# Shaping a minibinder against an Artemisia annua protein

The target is a reverse transcriptase zinc-binding domain-containing protein from Artemisia annua, possibly a single domain of it: MRWGIQSVNRCYLCYNKAEDLDHLLFQCQFATEIWGKIKSLAEISGQGNNCNETINDMVNAGNGNNIMSVVRRLLLAAFVYNIWKERNGRIFRDVARSCEDVFKGMVETVKTRLMNLTVKDSVVVRRMERTGLLASGYQ

The starting binder has 64 residues in three helices: MTKKEEAEAQKFLDTEGHDDPELAMEIIFKWMLSKVKSKKAKKLLKEAKKDALEIAKEDIKANQ

Structure prediction before any mutation:
Amino acid sequence: MRWGIQSVNRCYLCYNKAEDLDHLLFQCQFATEIWGKIKSLAEISGQGNNCNETINDMVNAGNGNNIMSVVRRLLLAAFVYNIWKERNGRIFRDVARSCEDVFKGMVETVKTRLMNLTVKDSVVVRRMERTGLLASGYQ
Amino acid sequence: MTKKEEAEAQKFLDTEGHDDPELAMEIIFKWMLSKVKSKKAKKLLKEAKKDALEIAKEDIKANQ
């Protein structure tokens, strides 16, 4: 539910700046805290703070058919979806989650997707078993 | 995308797109594709877009 007490132009995740897509995903304090956790998890270096810079950081980390590339793409996909979902939850349903809860949900989504993909791709499964990434979800 | 087109995408997400997760992912990834410059970045985004659409579909099912 949207009440008349909120500015229609402000970011509902941080309330500090006007919302646009570049801010929402790549510059907002809420989003960048979560993306920072993702970068650490997925071994992505760089300090990009807009769409082009952030995706270039991912390209520089690697984007092929290996397990870390699959993980990075899935984490980006889950990030975009869950930031949008959290924003909508706050605007239209008046429900907010913490950065930690959103991040944990993203990781669980990626784990579930990886399990589905590895069942369908025997080469990827064998690689993950050799690296230990399947043991207790990357432990 | 021009400034006008970006504003229209944002407005669409605020109205029609908030109820349709798959459409929202289409719009956001179209915007992201318009902002990146290299072929490698575009390839990455096209692959991640497919993942985002599947995540949205699965999340809708899980919440119904």
């Amino acid at each position: 539910m949207r009440w008349g007490i909120q500015s229609v132009n402000r970011c509902y995740l941080c309330y500090n700046k006007a919302e646009d897509l570049d801010h929402l995903l790549f510059q907002c304090q809420f989003a960048t805290e979560i993306w920072g956790k993702i970068k650490s998890l997925a071994e992505i270096s760089g300090q990009g703070n807009n769409c082009n810079e952030t995706i270039n950081d991912m390209v520089n980390a690697g984007n092929g058919n290996n397990i870390m590339s699959v993980v990075r793409r899935l984490l980006l996909a889950a990030f975009v979806y869950n930031i949008w979902k959290e924003r909508n939850g706050r605007i239209f349903r008046d429900v907010a989650r913490s950065c930690e809860d959103v991040f944990k949900g993203m990781v669980e989504t990626v784990k579930t997707r990886l399990m589905n993909l590895t069942v369908k791709d025997s080469v990827v499964v064998r690689r993950m078993e050799r690296t230990g990434l399947l043991a207790s979800g990357y432990q | 995308m021009t400034k006008k087109e970006e504003a229209e995408a944002q407005k669409f997400l605020d109205t029609e797109g908030h109820d349709d997760p798959e459409l929202a992912m289409e719009i956001i990834f179209k915007w992201m594709l318009s902002k990146v410059k290299s072929k490698k970045a575009k390839k990455l985004l096209k692959e991640a877009k497919k993942d985002a659409l599947e995540i949205a579909k699965e999340d809708i099912k899980a919440n119904q």

The site is mostly helical. The target's Leu21, Phe26, Ile55, Val80, Tyr81 and Trp84 form a hydrophobic surface, accompanied by charged residues such as Glu19, Lys85, Arg87 and Arg113. All structures and binding effects described here are computed, not measured.

Each step makes replacements in the baseline, the best design so far. Replaced residues belong to the binder, and the partners they touch belong to the target.

## 1. Lys35Arg and Val36Ile

Lys35, in helix 2, rests against the target's Cys51, and Val36, in the following loop, against its Ile55. Predicted binding is essentially unchanged, and the baseline stays. Arginine keeps the Cys51 contact, while isoleucine also reaches Cys51 and Asn52. The binder's Lys37 loses its backbone hydrogen bond to Asn52, which may offset the extra packing.

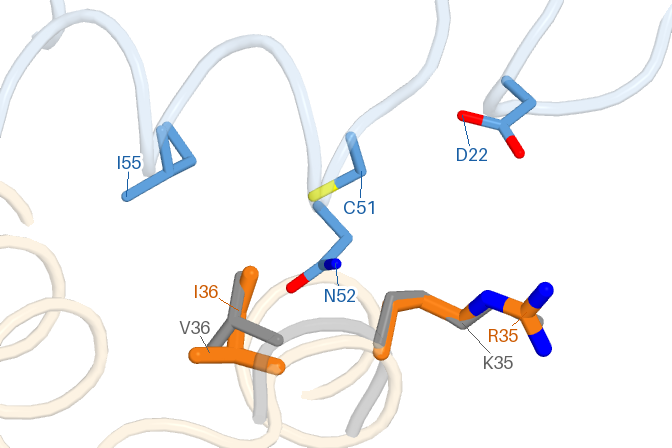
Val36Ile and Lys35Arg near the target's Cys51, Asn52 and Ile55, with old side chains gray, new ones orange and target residues blue. Here and below, any dashes link polar atoms that lie close in one sampled model; a bond that most other predictions lack is treated as absent in the text.

## 2. Met32Leu and Glu58Asp

Met32, in helix 2, touches the target's Phe26, Cys51, Ile55 and Val80; Glu58, in helix 3, forms a salt bridge with Arg113. The pair is predicted to be tolerated, without displacing the baseline. Leucine retains only Phe26 and Cys51, and aspartate keeps the bridge. Preserving hydrophobicity and charge seems sufficient despite the shorter reach.

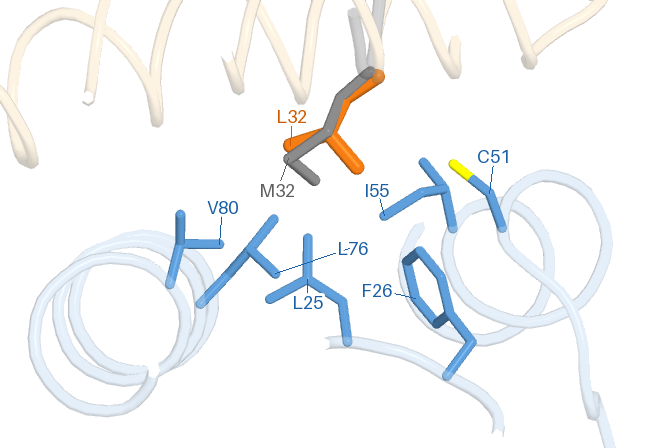
Met32Leu beside the target's Phe26, Cys51, Ile55 and Val80.

## 3. Asp14Gly and Trp31Leu

Asp14, in helix 1, pairs with the target's Arg87 but lies near the like-charged Glu19. Trp31, in helix 2, covers Leu21, Asp22, Phe26 and Cys51. The prediction comes out about level, so neither replacement is kept. Glycine gives up both attraction and repulsion, and leucine touches only Leu21. The binder's Met32 and Lys35 now also meet Leu21, perhaps compensating for the missing ring.

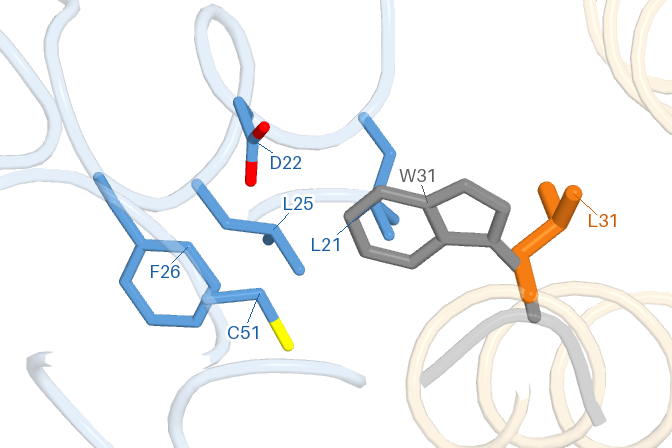
Trp31Leu with the target's Leu21, Asp22, Phe26 and Cys51.

## 4. Ala24Ser and Lys49Met

Ala24, in helix 2, sits against the target's Trp84, while Lys49, in helix 3, has no lasting partner. This design comes out ahead in the prediction and becomes the baseline. Serine still lies against Trp84, and methionine stays clear of the target. A small polar group may suit the tryptophan's edge, but the contacts do not explain the gain or show which replacement supplies it.

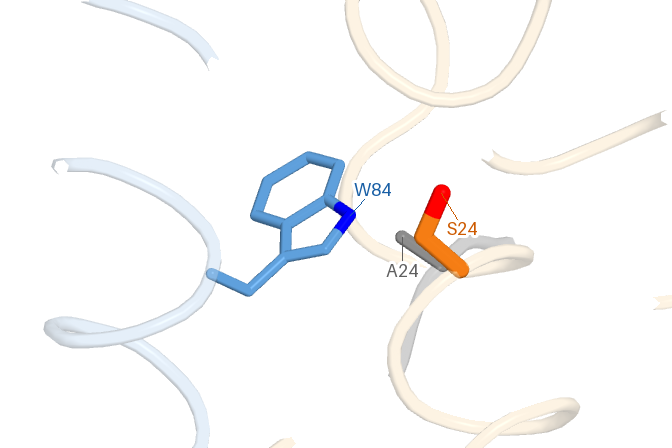
Ala24Ser against the target's Trp84.

## 5. Ala41Leu and Ala52His

Both alanines lie in helix 3: Ala41 grazes the target's Ile55, Asn56 and Val59, and Ala52 fits against Ala77. Predicted binding is greatly reduced, and both replacements are dropped. Leucine engages all of those neighbours more fully, but histidine only brushes Ala77, and the binder's Met25 loses Trp84. Added bulk probably disturbs the close seating of the helices, though either position could be responsible.

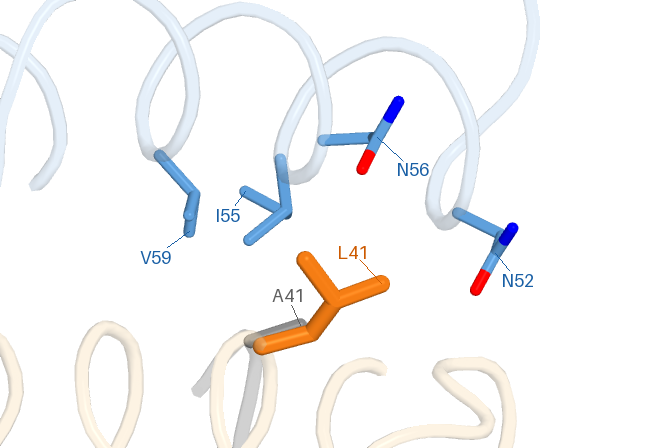
Ala41Leu near the target's Ile55, Asn56 and Val59.

## 6. Gln10Tyr and Phe12Trp

In helix 1, Gln10 hydrogen-bonds to the target's Glu19, and Phe12 makes no consistent contact. The pair is predicted to be advantageous and joins Ser24 and Met49 in the new baseline. Tyrosine keeps the hydrogen bond and lays its ring against Glu19 and Leu21, a plausible benefit where polar and hydrophobic surfaces meet. The binder's Ser24 also gains a hydrogen bond to Trp84. Trp12 has no regular partner, but an indirect contribution remains possible.

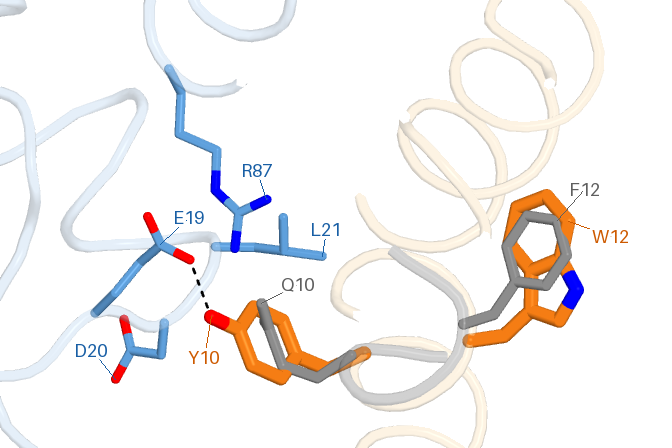
Gln10Tyr and Phe12Trp with the target's Glu19, Asp20, Leu21 and Arg87.

## 7. Asp14Glu and Gly17Ala

Asp14 sits between the target's Glu19 and Arg87, and Gly17, late in helix 1, skims Trp84 and Asn88. The variant comes out behind in the prediction and is set aside. Glutamate reproduces both charge interactions, while alanine finds no stable contact. The contacts offer little explanation; glycine may allow a backbone shape or close approach that even a methyl group hinders.

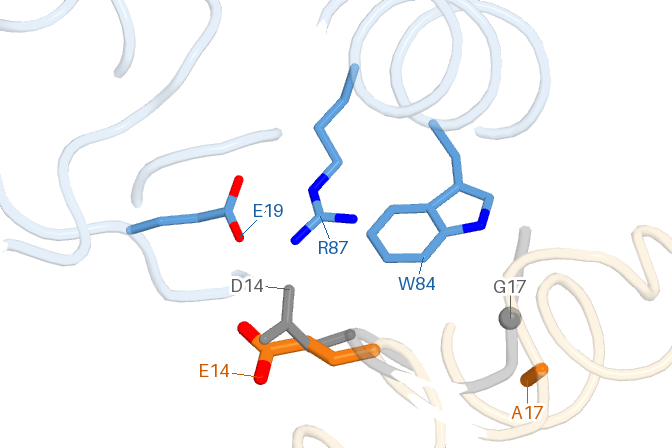
Asp14Glu and Gly17Ala near the target's Glu19, Trp84 and Arg87.

## 8. Gly17Phe and Leu44Phe

Gly17 passes lightly over Trp84 and Asn88, while Leu44, in helix 3, meets the target's Met58, Val59 and Asn63. Predicted binding falls sharply, leaving the baseline in place. Phe44 trades Asn63 for Arg72, Arg73 and Leu76, whereas Phe17 engages nothing consistently. Broader packing does not rescue the design, and losing glycine is again a possible cause.

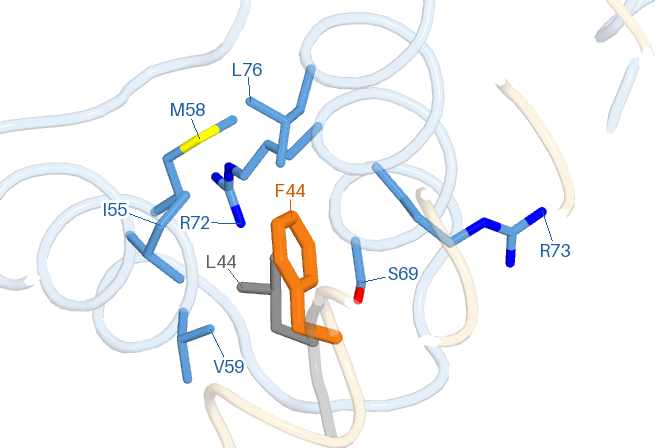
Leu44Phe among the target's Met58, Val59, Arg72, Arg73 and Leu76.

## 9. Gly17Tyr and Lys40Phe

Gly17 lies just within reach of Trp84 and Asn88, and Lys40, in helix 3, leans on the target's Val59. The combination is predicted to be severely damaging and is discarded. Phe40 keeps Val59, but Tyr17 finds no partner. The binder's Leu13 loses Leu21 and its His18 loses Asn88, suggesting that helix 1 shifts.

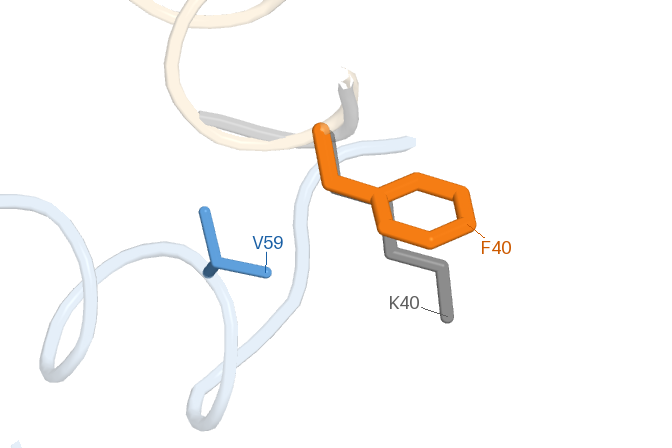
Lys40Phe beside the target's Val59.

## 10. Lys37Arg and Ala48Gly

The backbone of loop residue Lys37 hydrogen-bonds to the target's Asn52, and Ala48, in helix 3, lightly touches Arg73, Leu76 and Ala77. Predicted binding is about the same, so the baseline stands. Arginine only grazes Asn52, and glycine only Ala77. These contacts appear to contribute little.

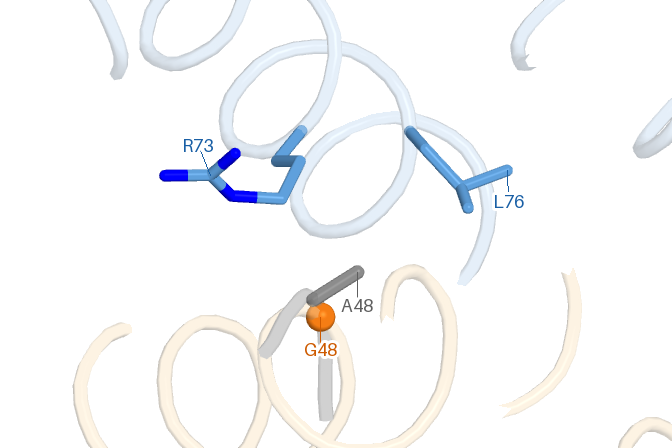
Ala48Gly near the target's Arg73 and Leu76.

## 11. Gly17Glu and Asp59Leu

Gly17 borders Trp84 and Asn88. Asp59, in helix 3, lies against the target's Tyr81, hydrogen-bonds to it and forms a salt bridge with Lys85. The design comes out far behind in the prediction and is not kept. Leucine touches Tyr81 and Thr109 but cannot make polar bonds with its side chain. Glu17 has no partner, and the binder's Ser24 loses its hydrogen bond. Either replacement could account for the decline.

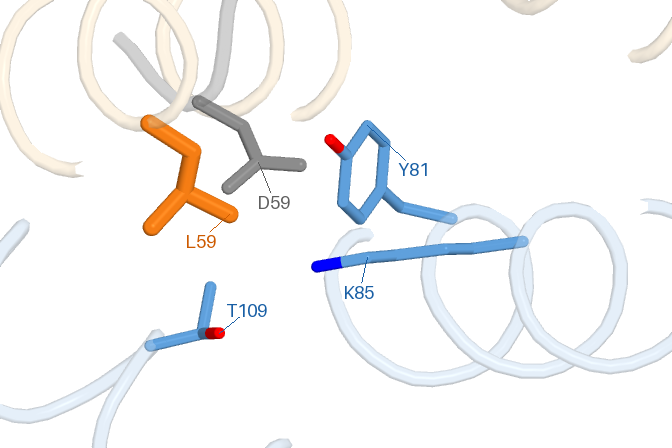
Asp59Leu with the target's Tyr81, Lys85 and Thr109.

## 12. Ala56Phe and Asp59Lys

Ala56, in helix 3, and Asp59 both meet the target's Tyr81, with Asp59 also pairing with Lys85. A large loss of binding is predicted, and the baseline is retained. Both new residues touch Tyr81, and lysine hydrogen-bonds to Thr109, but the salt bridge disappears. The binder's Ile55 also loses Ala77, Ala78 and Tyr81. Phenylalanine may wedge the helix away, while lysine brings a positive charge to a place that seems suited to an acid.

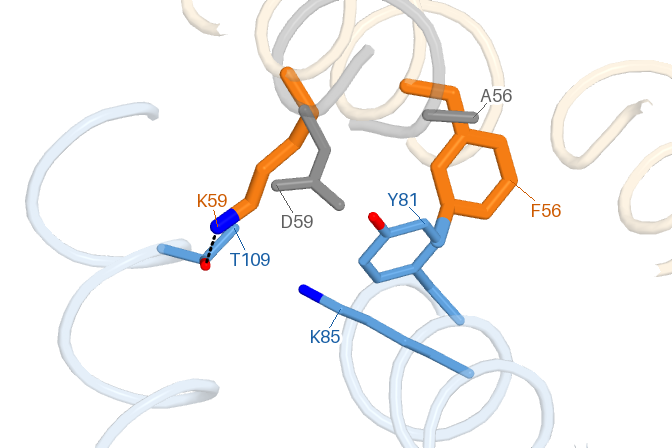
Asp59Lys and Ala56Phe around the target's Tyr81, Lys85 and Thr109.

## 13. Leu13Ile and Ser24Gln

Leu13, in helix 1, spans the target's Leu21 and Trp84, and Ser24 touches and hydrogen-bonds to Trp84. Predicted binding is much reduced, so both original residues stay. Isoleucine loses Leu21, while glutamine preserves the packing and the hydrogen bond. That bond alone evidently does not secure the outcome; the longer side chain or isoleucine's different branching may fit poorly around Trp84.

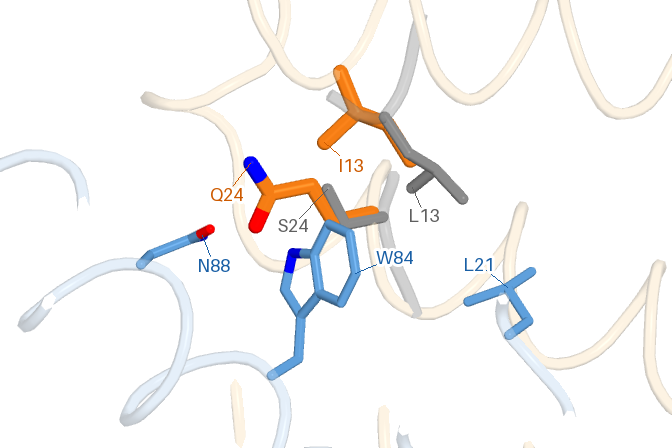
Leu13Ile and Ser24Gln near the target's Leu21, Trp84 and Asn88.

## 14. Leu13Asn and Asp14Val

Leu13 links the target's Leu21 and Trp84, next to the salt bridge from Asp14 to Arg87. These replacements are predicted to be damaging and are not adopted. Asparagine merely brushes Trp84, and valine meets Arg87 through packing and a backbone hydrogen bond. Since step 3 tolerates losing the bridge, the missing hydrophobic contact at position 13 is the likelier cause, though it is not isolated.

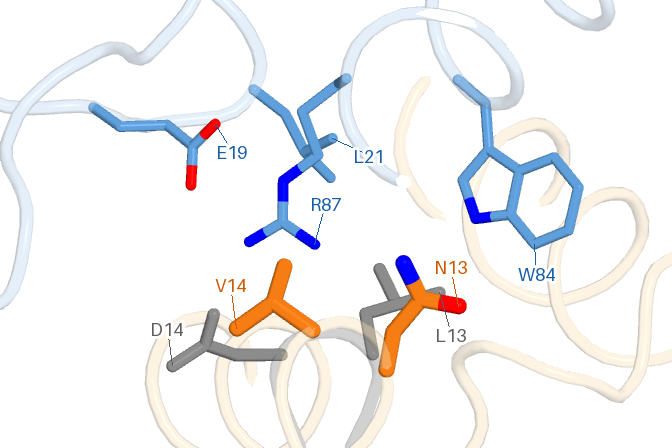
Asp14Val and Leu13Asn with the target's Glu19, Leu21, Trp84 and Arg87.

## 15. Trp12Lys and Ser24Ala

Trp12 has no regular target partner, while Ser24 hydrogen-bonds to Trp84. The variant comes out behind in the prediction, and the baseline holds. Lysine likewise stays off the target, and alanine touches Trp84 without the bond. This agrees with step 4 in suggesting a preference for serine, although Trp12 may also support the binder's own structure.

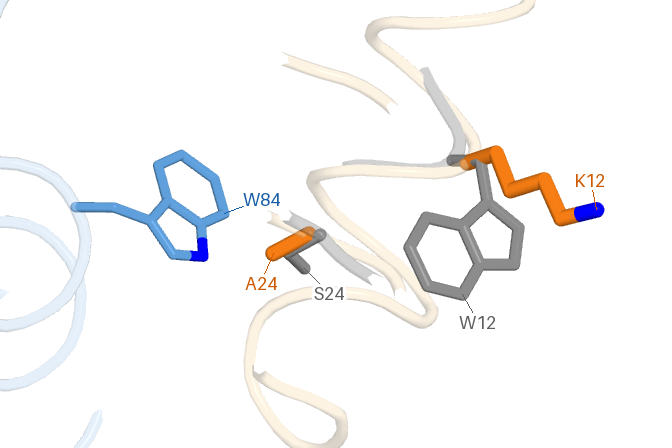
Ser24Ala and Trp12Lys with the target's Trp84.

## 16. Tyr10Leu and Trp31Phe

Tyr10 hydrogen-bonds to the target's Glu19 and lies against it and Leu21; Trp31 covers Leu21, Asp22 and Cys51. Predicted binding is reduced, and neither replacement carries forward. Leucine touches Glu19, Asp20 and Leu21 without a hydrogen bond, and phenylalanine no longer reaches Cys51. A smaller residue at position 31 is tolerated in step 3, so suspicion leans toward the loss of tyrosine.

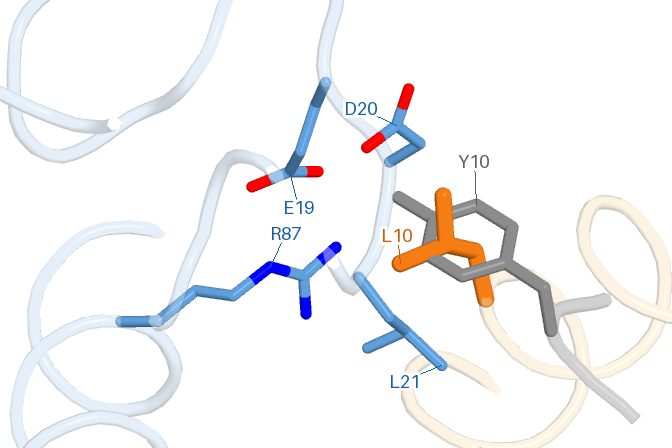
Tyr10Leu beside the target's Glu19, Asp20 and Leu21.

## 17. Gly17Phe and Met32Leu

Gly17 skirts Trp84 and Asn88, and Met32 contacts the target's Phe26, Cys51 and Val80. The prediction puts this design far behind the baseline, which stays. Leucine loses Val80, phenylalanine has no partner, and the binder's Ser24 no longer hydrogen-bonds to Trp84. Met32Leu is tolerated in step 2, albeit in another background, making Gly17Phe the more probable cause.

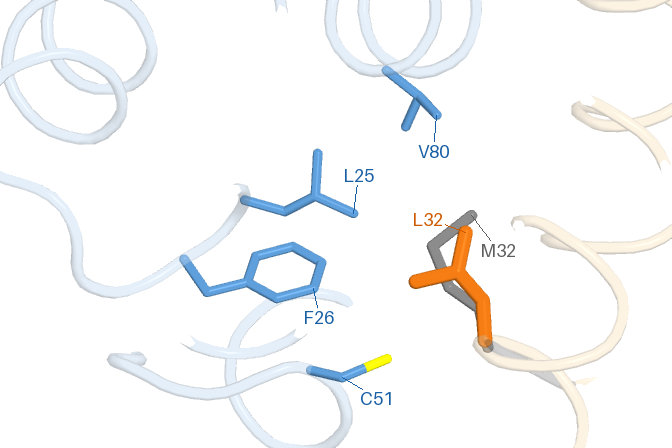
Met32Leu near the target's Phe26, Cys51 and Val80.

## 18. Trp31Arg and Leu44Ala

Trp31 rests on the target's Leu21, Asp22 and Cys51, and Leu44 on Met58, Val59 and Asn63. The pair is predicted to be damaging and is left out. Arginine retains only Leu21, and alanine makes just glancing contacts. The binder's Lys35 gains a salt bridge to Asp22, but Tyr10 loses its hydrogen bond. Thinning the hydrophobic cover in two places probably outweighs the new bridge.

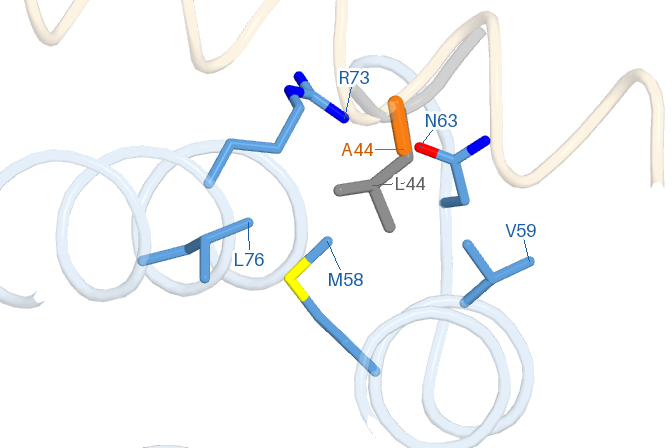
Leu44Ala with the target's Met58, Val59, Asn63 and Arg73.

## 19. Tyr10Met and Lys35Ser

Tyr10 engages the target's Glu19 and Leu21, while Lys35 touches Cys51. Predicted binding is reduced, so the baseline remains. Serine preserves the Cys51 contact, but methionine keeps only Leu21. As in step 16, a hydrophobic side chain seems an incomplete substitute for one that also bonds to Glu19, although Lys35Ser may contribute.

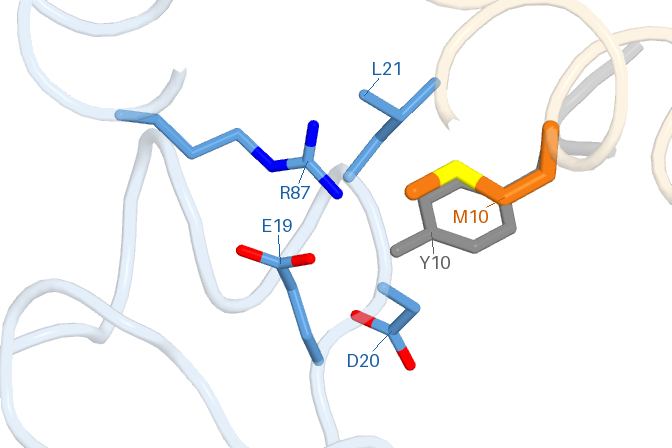
Tyr10Met near the target's Glu19, Asp20 and Leu21.

## The resulting design

The best design is that of step 6, carrying Gln10Tyr, Phe12Trp, Ala24Ser and Lys49Met. It comes out far ahead of the start in the prediction, and its interface is modelled with confidence.

Its sequence is: MTKKEEAEAYKWLDTEGHDDPELSMEIIFKWMLSKVKSKKAKKLLKEAMKDALEIAKEDIKANQ

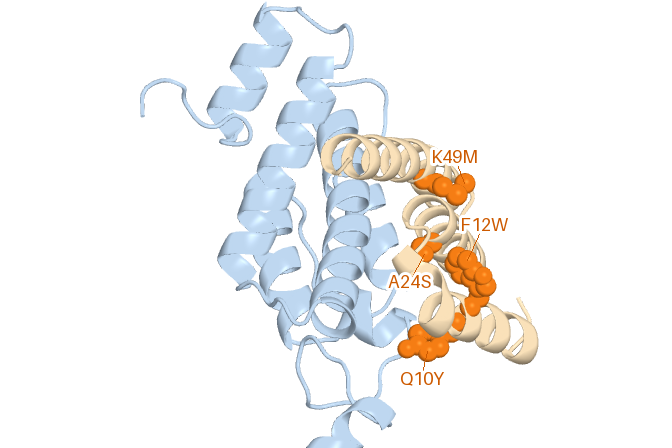
The whole final complex, with the target pale blue, the binder pale orange and side chains that differ from the start as orange spheres.

## What this target wants

Because replacements come in pairs, preferences at single positions are inferences. In helix 1, the predictions favor tyrosine at position 10, whose hydroxyl can bond to the target's Glu19 while its ring covers Leu21, and leucine at 13, spanning Leu21 and Trp84. They favor glycine at 17: every design replacing it falls behind.

In helix 2, they favor a small hydrogen-bonding serine at 24, beside the target's Trp84. The binder's Met25, Ile28 and Phe29 supply hydrophobic contact around Val80, Tyr81 and Trp84, though none is varied. Positions 31 and 32 extend that cover, and each tolerates leucine in one pairing.

In helix 3, the predictions favor leucine at 44, small residues at 52 and 56 around the binder's closely packed Ile55, and aspartate at 59 for the target's Tyr81 and Lys85. They argue against adding bulk where the helices approach closely, removing that acid, or exchanging the tyrosine at 10 for a purely hydrophobic residue.